# Swaps in an antibody Fv modelled against a Stackebrandtia albiflava monooxygenase

The starting design is an antibody Fv that sits across a helix and the following loop of its target, the antibiotic biosynthesis monooxygenase from Stackebrandtia albiflava. All structures and changes in binding described here are predictions, not measurements.

Target sequence: MSVVTITRFHSDAASEELVARHTALVEATRAVNPGLASTWLGRASDDAWVGVWRWEDAAALDAARRNPPAEAPAVFGLATTTPTVEEVTITDLR

Starting design: VH: EVQLVESGGGLVQPGGSLRLSCAASGFTLSDYEMNWVRQAPGKGLEWVGFIQIKSNDETTEYSTSVKGRFTISRDNSKNTLYLQMNSLRAEDTAVYYCARFEKGGTLSFWGQGTLVTVSS VL: DIQMTQSPSSLSASVGDRVTITCRASSSVYYLHWYQQKPGKAPKLLIYDASNLQSGVPSRFSGSGSGTDYTLTISSLQPEDFATYYCQQLYNAKFTFGQGTKLEIK

A model of the two together, with the target as the first chain:
């Protein structure tokens, strides 16, 4: 079953900088985690950001968590609030 | 100058309640995520929970050891953070610190702590 | 939740010694920071993001590591360095501290 992670945080960094760091993190993650299916990064409001990453299954997510790339601190080093993560098991995908 | 001063600690019986305060000066409390961290006598540091900034509806998170019993809130007009502790247990005995989240995930500004003793 | 295990739990050392303290996470972490705490005082940040020295911290302190294994090193121990040291991580919205390493004068 596919798993989605929804990550929420705030940042006062320029949007271009945060997007660039997120892009680098996605590329680094995909290079060693073939189970990363899709990602998006969006703004919920002013400084509020939401990252949504879809994984082929829970094993793929777990494998990625065991060895996150160095690009992860580069993104979350811009966070002004603790990132919160919700995991969602996809029961219906169309 | 950033300052945090905790108060409200004391002796309380198991099952009791207590509210701690953390008075902030030198910054606007509602602009920062604030954290509570505790330390049992002679033991290590244990994260208790946080309250996020006002623009994120002041969302809270808690450690599993206190979830459902403790509530973090703040009064932005008084620039003061609160920790409401209910259903207290002996293992909640600790010095309680408030700390400000700094960009990148550090806790760089801490109060002096306030002691809570839960004992029969 | 990620478990943080520090080694050693305590050690005795002399002024001038080189001291190394390790922190091992049960899985990789995004943030790894080091704190110093003296009795009766709040913790003080020393090292952020594994290897960056906080402003005002003496250069004899250094940090290294990545993934699950991290070290804090004091290159030449001074009398004011006798304290308890904690590593701290933040992952999946949870803060976790190591159990601490107490550094005592020999």
């Amino acid at each position: 079953m596919s798993v989605v992670t929804i990550t929420r945080f705030h940042s006062d960094a320029a949007s271009e900088e945060l997007v660039a760091r997120h892009t680098a993190l996605v590329e680094a993650t995909r290079a060693v985690n073939p189970g990363l299916a899709s990602t998006w990064l969006g703004r919920a409001s002013d400084d509020a950001w939401v990252g949504v990453w879809r994984w082929e299954d829970a094993a793929a997510l777990d494998a990625a968590r065991r060895n996150p790339p160095a690009e992860a601190p580069a993104v979350f080093g811009l966070a002004t609030t603790t990132p919160t993560v919700e995991e969602v098991t996809i029961t219906d995908l169309r | 100058e950033v300052q945090l001063v905790e108060s409200g600690g004391g002796l309380v019986q198991p099952g009791g309640s207590l509210r701690l305060s953390c008075a902030a000066s030198g910054f606007t409390l509602s602009d920062y995520e604030m954290n509570w961290v505790r330390q049992a006598p002679g033991k290590g540091l244990e994260w208790v929970g946080f309250i996020q900034i006002k623009s994120n509806d002041e969302t809270t998170e808690y450690s599993t050891s206190v979830k459902g019993r403790f509530t973090i809130s703040r009064d932005n007009s008084k620039n003061t953070l609160y920790l409401q502790m209910n259903s207290l247990r002996a293992e909640d005995t600790a010095v309680y610190y408030c700390a400000r989240f700094e960009k990148g995930g550090t806790l760089s500004f801490w109060g002096q702590g306030t002691l809570v003793t839960v004992s029969s | 939740d990620i478990q943080m295990t520090q080694s050693p739990s305590s050690l005795s050392a002399s002024v001038g010694d080189r001291v190394t303290i390790t922190c091992r996470a049960s899985s990789s972490v995004y943030y790894l920071h080091w704190y110093q705490q003296k009795p009766g005082k709040a913790p003080k940040l020393l090292i952020y993001d594994a290897s960056n020295l906080q402003s005002g911290v003496p250069s004899r302190f250094s940090g290294s590591g990545s993934g699950t294994d991290y070290t804090l090193t004091i290159s030449s121990l001074q009398p004011e360095d006798f304290a308890t040291y904690y590593c701290q991580q933040l992952y999946n919205a949870k803060f976790t501290f190591g159990q601490g390493t107490k550094l005592e004068i020999k």

Binder residues are marked VH or VL and numbered sequentially along each chain, without an antibody numbering scheme.

Target T82 lies at the centre of the site. VH E33 hydrogen-bonds to its side chain and backbone, VH Q52 bonds to its backbone, and VH F50, VH F101 and VL L90 surround it. On one flank, VH I53 rests against target H10 and T81, and VH K103 forms a salt bridge with target D12. On the other, VL Y30 and Y31 meet the helix around target F76.

## Trial 1: VH G104S and VL Y30R

With VH G104S and VL Y30R, the design comes out far behind the start in the prediction. The glycine, in CDR-H3, makes a backbone hydrogen bond with target A79, and the tyrosine, in CDR-L1, covers target P68, A72 and F76. The variant cannot be placed reliably, so its contacts are unknown. Serine may restrict the loop, or arginine may suit that nonpolar patch poorly.

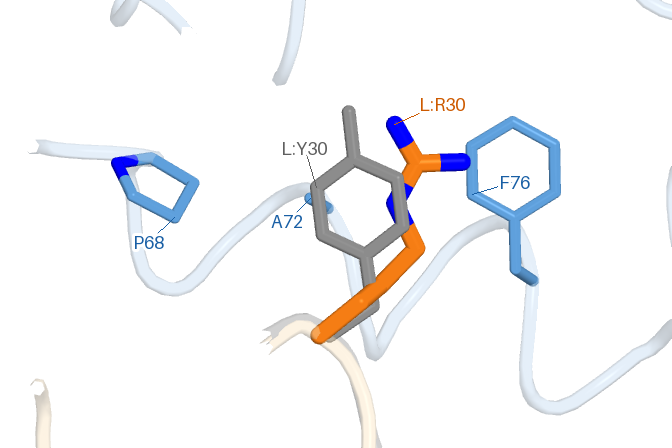
VL Y30R is shown beside target P68, A72 and F76, with the old side chain gray, the new one orange and target residues blue. In every panel, a dashed line is a polar contact in that particular model; the discussion ignores those that don't recur across predictions.

## Trial 2: VH F101W, VL L90R and VL N92R

Combining VH F101W with VL L90R and N92R gives a much lower predicted affinity. Originally, VH F101 lies along target T80 to T82, VL L90 touches T82, and VL N92 only grazes target P83 and V85. No dependable pose emerges after the swaps. A larger ring and added positive charges could be hard to accommodate around target T82, but their effects cannot be separated.

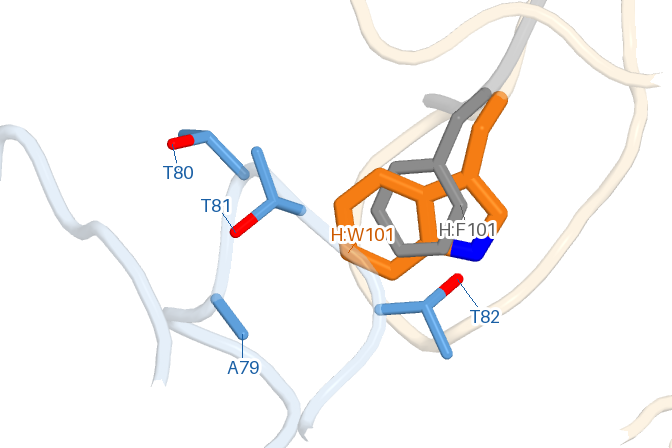
VH F101W, laid onto the earlier design's pose, appears with target A79, T80, T81 and T82.

## Trial 3: VH I53S, F101L and K103A

The variant carrying VH I53S, F101L and K103A is expected to be a far weaker binder than the start. Each swap shrinks a side chain that touches the target: isoleucine at H10 and T81, phenylalanine along T80 to T82, and lysine at D12, L78 and T80. The new pose is uncertain, but alanine cannot form the salt bridge, and lost packing probably adds to the cost.

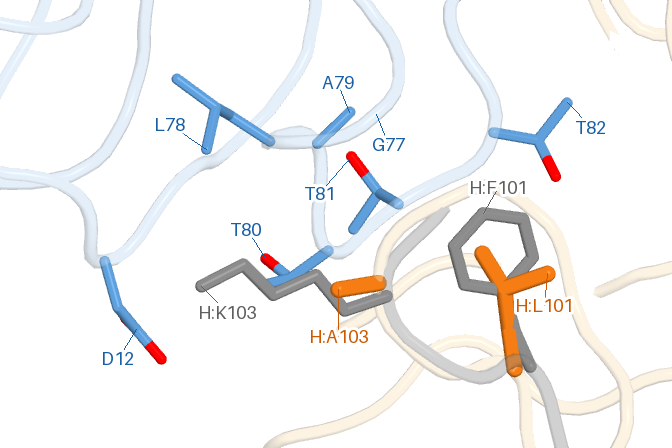
VH F101L and K103A are drawn with target D12 and the stretch from G77 to T82.

## Trial 4: VL Y31N

VL Y31N comes out ahead in the prediction and becomes the best design so far. Tyrosine lies against target F76 and hydrogen-bonds to its backbone, whereas asparagine makes both kinds of contact with target P73, about a helical turn earlier. Elsewhere, VH K103 loses touch with target T80. Because the swap is made alone, the gain belongs to it, and suggests that a compact amide fits this helix better than a bulky ring.

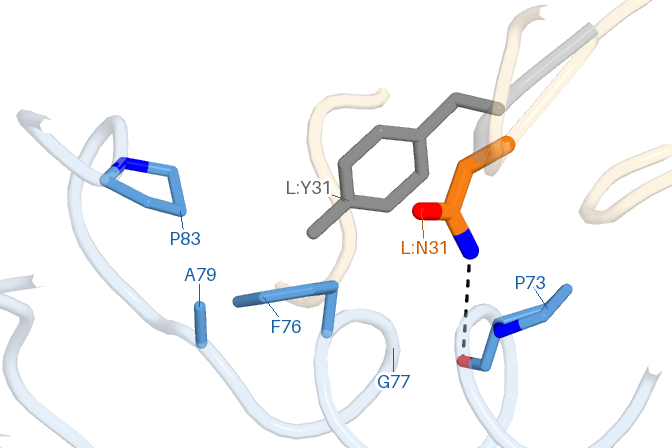
VL Y31N is shown among target residues including P73, F76 and G77.

## Trial 5: VH I53P, VH G104P and VL Y30R

The modelled interface deteriorates when VH I53P, VH G104P and VL Y30R are added to the VL Y31N design. VH P53 still reaches target T81 but no longer H10. VH P104 leans on target G77 and lacks the glycine's bond to A79, consistent with proline's rigid backbone and missing amide hydrogen. VL R30 meets target A70 and P73 in place of P68, A72 and F76, while VL S28 loses target R66 and P68. Any of these losses could contribute.

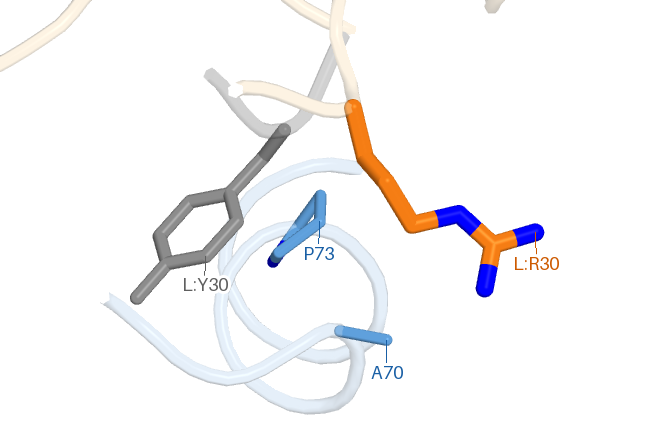
VL Y30R appears with target A70 and P73, with the old binder laid onto the new pose.

## Trial 6: VL N31F

Predicted affinity is lower with VL N31F than in the best design so far. Phenylalanine spreads over target P73, F76 and G77 but gives up the asparagine's hydrogen bond to the P73 backbone. Wider nonpolar contact apparently does not replace a well-placed polar bond, and asparagine stays.

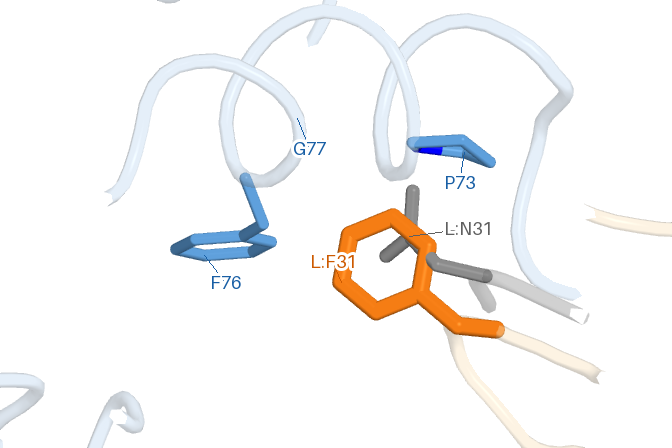
VL N31F is drawn next to target P73, F76 and G77.

## Trial 7: VH Q52S, VH I53F and VL N31D

Together, VH Q52S, VH I53F and VL N31D put the design far behind in the prediction. Without a trustworthy pose, only the old contacts offer clues. Serine may be too short to reach the backbone of target T82 as glutamine does, and phenylalanine may crowd target H10 and T81. Aspartate resembles asparagine in shape but normally cannot donate a side-chain hydrogen bond to the backbone of target P73.

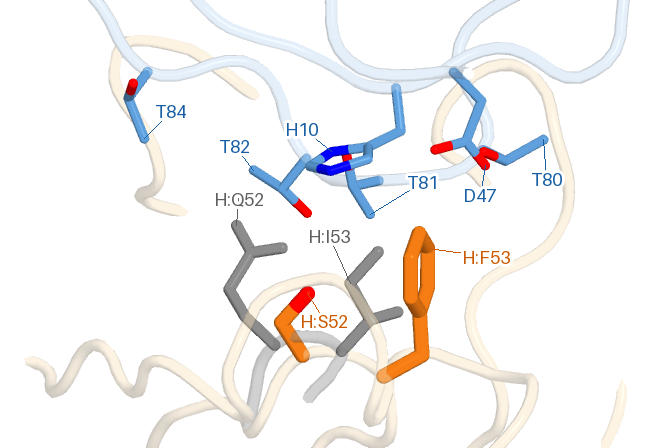
VH I53F and Q52S are shown with target H10, D47, T80, T81, T82 and T84.

## Trial 8: VH F50N, VL D49I and VL L90Y

VH F50N with VL D49I and L90Y is expected to make a weaker binder. VH N50 hardly reaches target T82, which the phenylalanine contacts directly. VL I49 picks up target P73, VL Y90 extends from target T82 to P83, and VL N92 gains a backbone bond to P83. However, the hydrogen bonds from VH Q52 to target T82 and from VL N31 to target P73 disappear. The added contacts seem not to repay the loss of established ones.

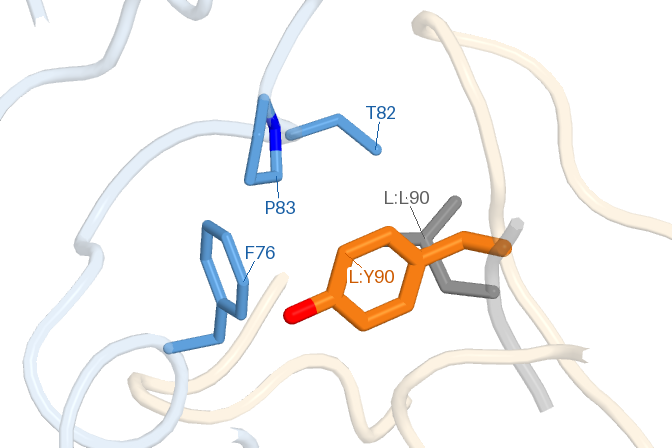
VL L90Y appears beside target F76, T82 and P83.

## Trial 9: VL F95Y

The single swap VL F95Y lowers predicted affinity. Phenylalanine only brushes target T82, and the added hydroxyl hydrogen-bonds to it, while VH K103 shifts from target G77 to T80. These contacts do not explain the decline. One possibility is that burying another polar group beside an already bonded threonine costs more than it returns.

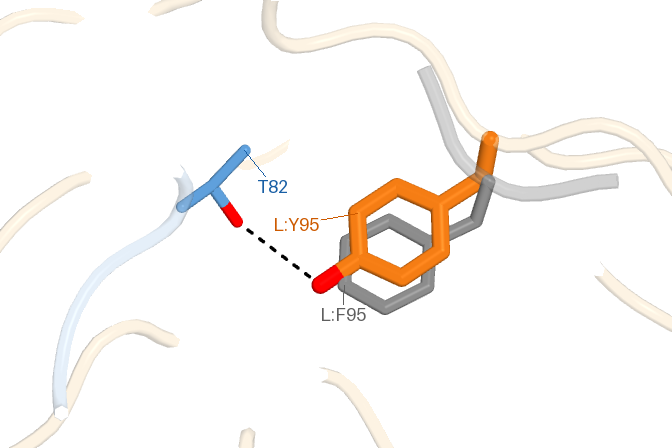
VL F95Y is drawn with target T82.

## Trial 10: VH K103R and VL N31F

Paired, VH K103R and VL N31F come out behind the best design so far in the prediction. Arginine keeps the salt bridge to target D12 and the contact with L78, but not G77. VH S55 gains a hydrogen bond to target H10, and VL Y30 leaves target P68. VL F31 again lacks the bond to target P73, and since that swap is unfavorable alone, it may account for this result.

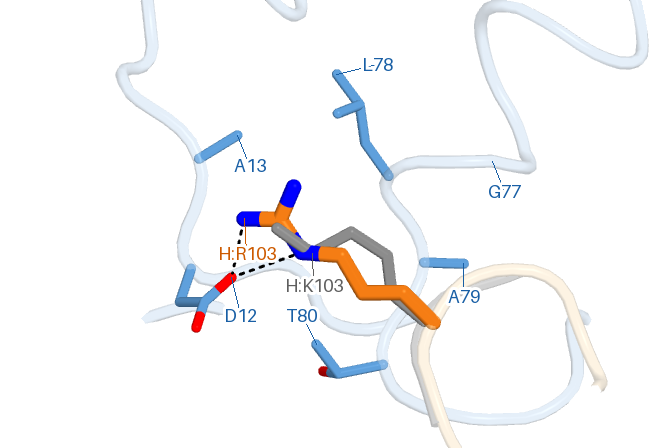
VH K103R is shown with target D12, A13 and G77 to T80.

## Trial 11: VH E102H and K103R

With VH E102H and K103R, the modelled interface improves, and both swaps are carried forward alongside VL Y31N. Arginine, like lysine, pairs with target D12 and lies against L78, while VH position 102 only skims target A79 before and after. The contacts therefore reveal little about the gain. Arginine's broad charged group may engage the aspartate better, or removing the glutamate may ease repulsion from it. Neither swap is tested alone.

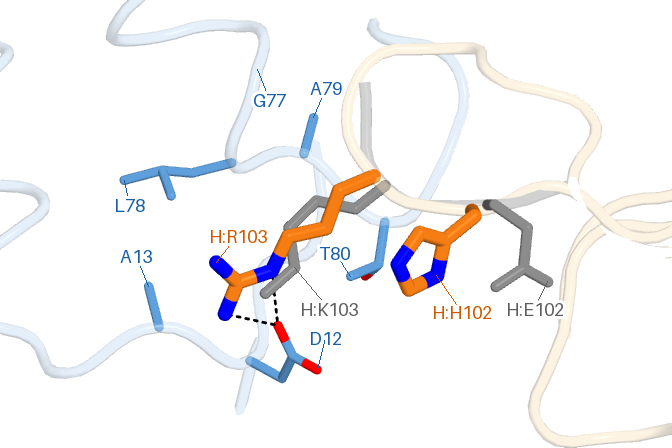
VH K103R and E102H appear with target D12, A13 and G77 to T80.

## Trial 12: VH L29F, VH T106A and VL Y30L

Predicted affinity is higher after VH L29F, VH T106A and VL Y30L, and this becomes the best design so far. VL L30 retains the tyrosine's contacts with target P68 and F76 and exchanges A72 for P73, a nonpolar setting that plausibly suits leucine. Neither VH position touches the target consistently, before or after. They could still influence loop shape, so the gain cannot be assigned to leucine alone. VH N56 loses its contact with target H10.

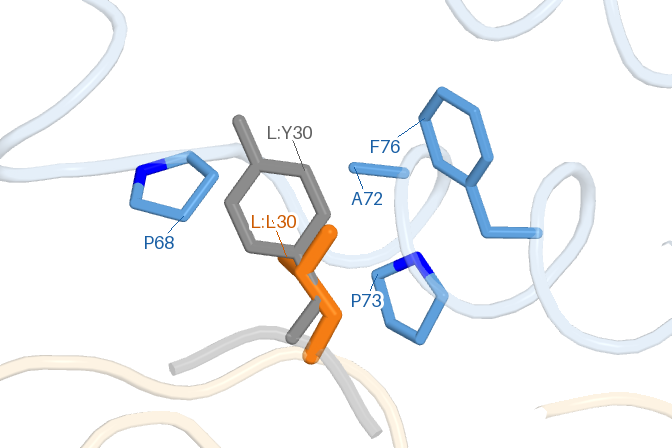
VL Y30L is drawn against target P68, A72, P73 and F76.

## Trial 13: VH R103Y

VH R103Y is expected to give a weaker binder than the best design so far. Tyrosine keeps the contact with target L78 and adds packing against D12 and T80, but the salt bridge to D12 becomes an ordinary hydrogen bond. Positive charge appears to matter more here than extra contact surface.

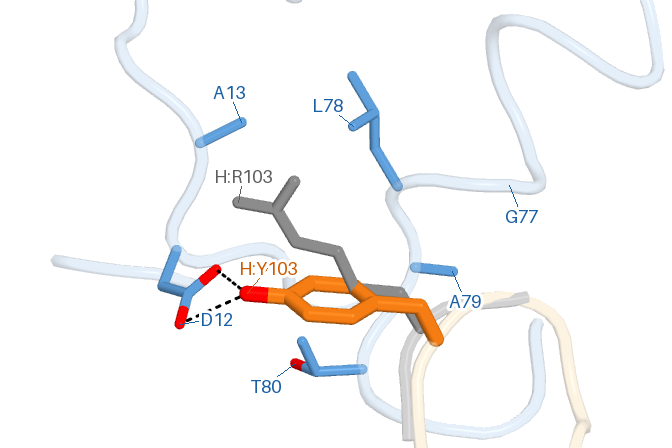
VH R103Y is shown near target D12, A13 and G77 to T80.

## Trial 14: VH I53V and VL D49Y

VH I53V and VL D49Y make the modelled interface deteriorate sharply. Valine preserves the contacts with target H10 and T81. At VL position 49, an aspartate that scarcely reaches target G77 gives way to a ring lying on P73 and F76. Elsewhere, VH R103 loses target D12 and L78, and VH D31 approaches the like-charged target D47. New hydrogen bonds from VH Y32 to target D12 and VH D31 to target T80 evidently do not compensate. The tyrosine may push the Fv out of position, though this is not isolated.

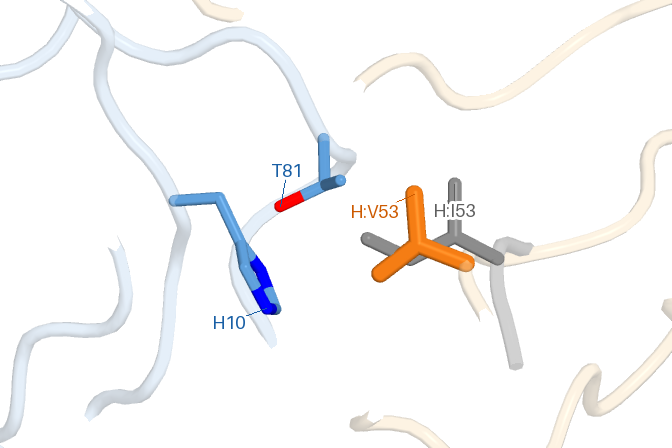
VH I53V appears with target H10 and T81.

## Trial 15: VH I53S, VH H102Q and VL N31Y

The combination of VH I53S, VH H102Q and VL N31Y falls far behind in the prediction. Its placement on the target is unresolved. Serine removes much of the side chain that meets target H10 and T81, and tyrosine reverses the favorable swap beside target P73. VH H102 has only a glancing contact with target A79, so the glutamine's role is unclear.

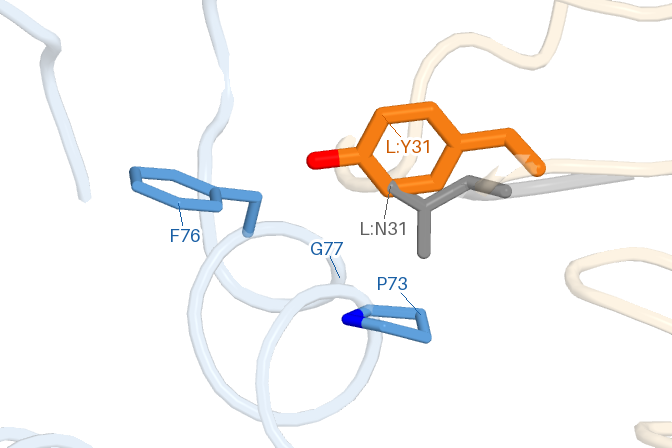
VL N31Y is drawn with target P73, F76 and G77.

## Trial 16: VH F101M, VH R103Y and VL L30W

With VH F101M, VH R103Y and VL L30W, predicted affinity is much lower. Methionine holds target T81 and T82 but loses T80, and tyrosine again replaces the salt bridge to target D12 with a hydrogen bond. Tryptophan trades target P68 for A72, while the neighbouring VL N31 stops packing against target P73, perhaps through crowding. The larger drop than with VH R103Y alone suggests that one or both of the other swaps add a cost.

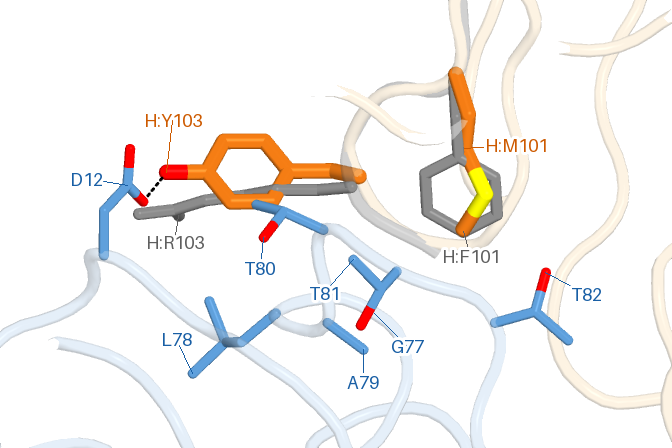
VH R103Y and F101M are shown with target D12 and G77 to T82.

## The final design and what the target favors

The best design overall comes from trial 12 and is expected to be a far stronger binder than the start, with a confidently modelled interface. It carries VH L29F, E102H, K103R and T106A, and VL Y30L and Y31N.

Final design: VH: EVQLVESGGGLVQPGGSLRLSCAASGFTFSDYEMNWVRQAPGKGLEWVGFIQIKSNDETTEYSTSVKGRFTISRDNSKNTLYLQMNSLRAEDTAVYYCARFHRGGALSFWGQGTLVTVSS VL: DIQMTQSPSSLSASVGDRVTITCRASSSVLNLHWYQQKPGKAPKLLIYDASNLQSGVPSRFSGSGSGTDYTLTISSLQPEDFATYYCQQLYNAKFTFGQGTKLEIK

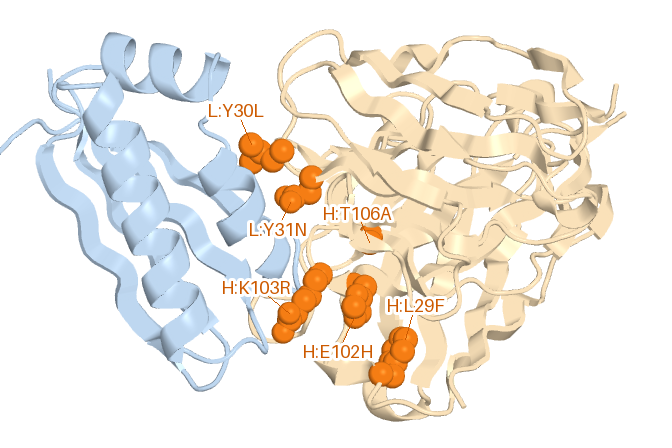
The whole final complex is shown with the target pale blue, the binder pale orange and side chains that differ from the start as orange spheres.

The predictions favor keeping the original residues around the target loop from A79 to T82. VH E33 and Q52 supply hydrogen bonds, VH F50, I53 and F101 and VL L90 supply nonpolar packing, and VH G104 bonds through its backbone. This preference is inferred from contacts and combined swaps, and VH E33 is never varied.

On the flanks, the predictions favor a positive side chain at VH position 103 facing target D12, with arginine next to VH H102 the best pairing tried. Against the target helix, they favor a small neutral hydrogen-bond donor at VL position 31 and, less certainly, a medium-sized nonpolar residue at VL position 30. They disfavor aromatic rings at VL position 31, tyrosine at VH position 103 or VL position 95, and combinations that reshape the core or add bulk at VL position 49. Extra contacts tend not to raise predicted affinity when they cost the salt bridge to target D12 or the bond to the backbone of target P73.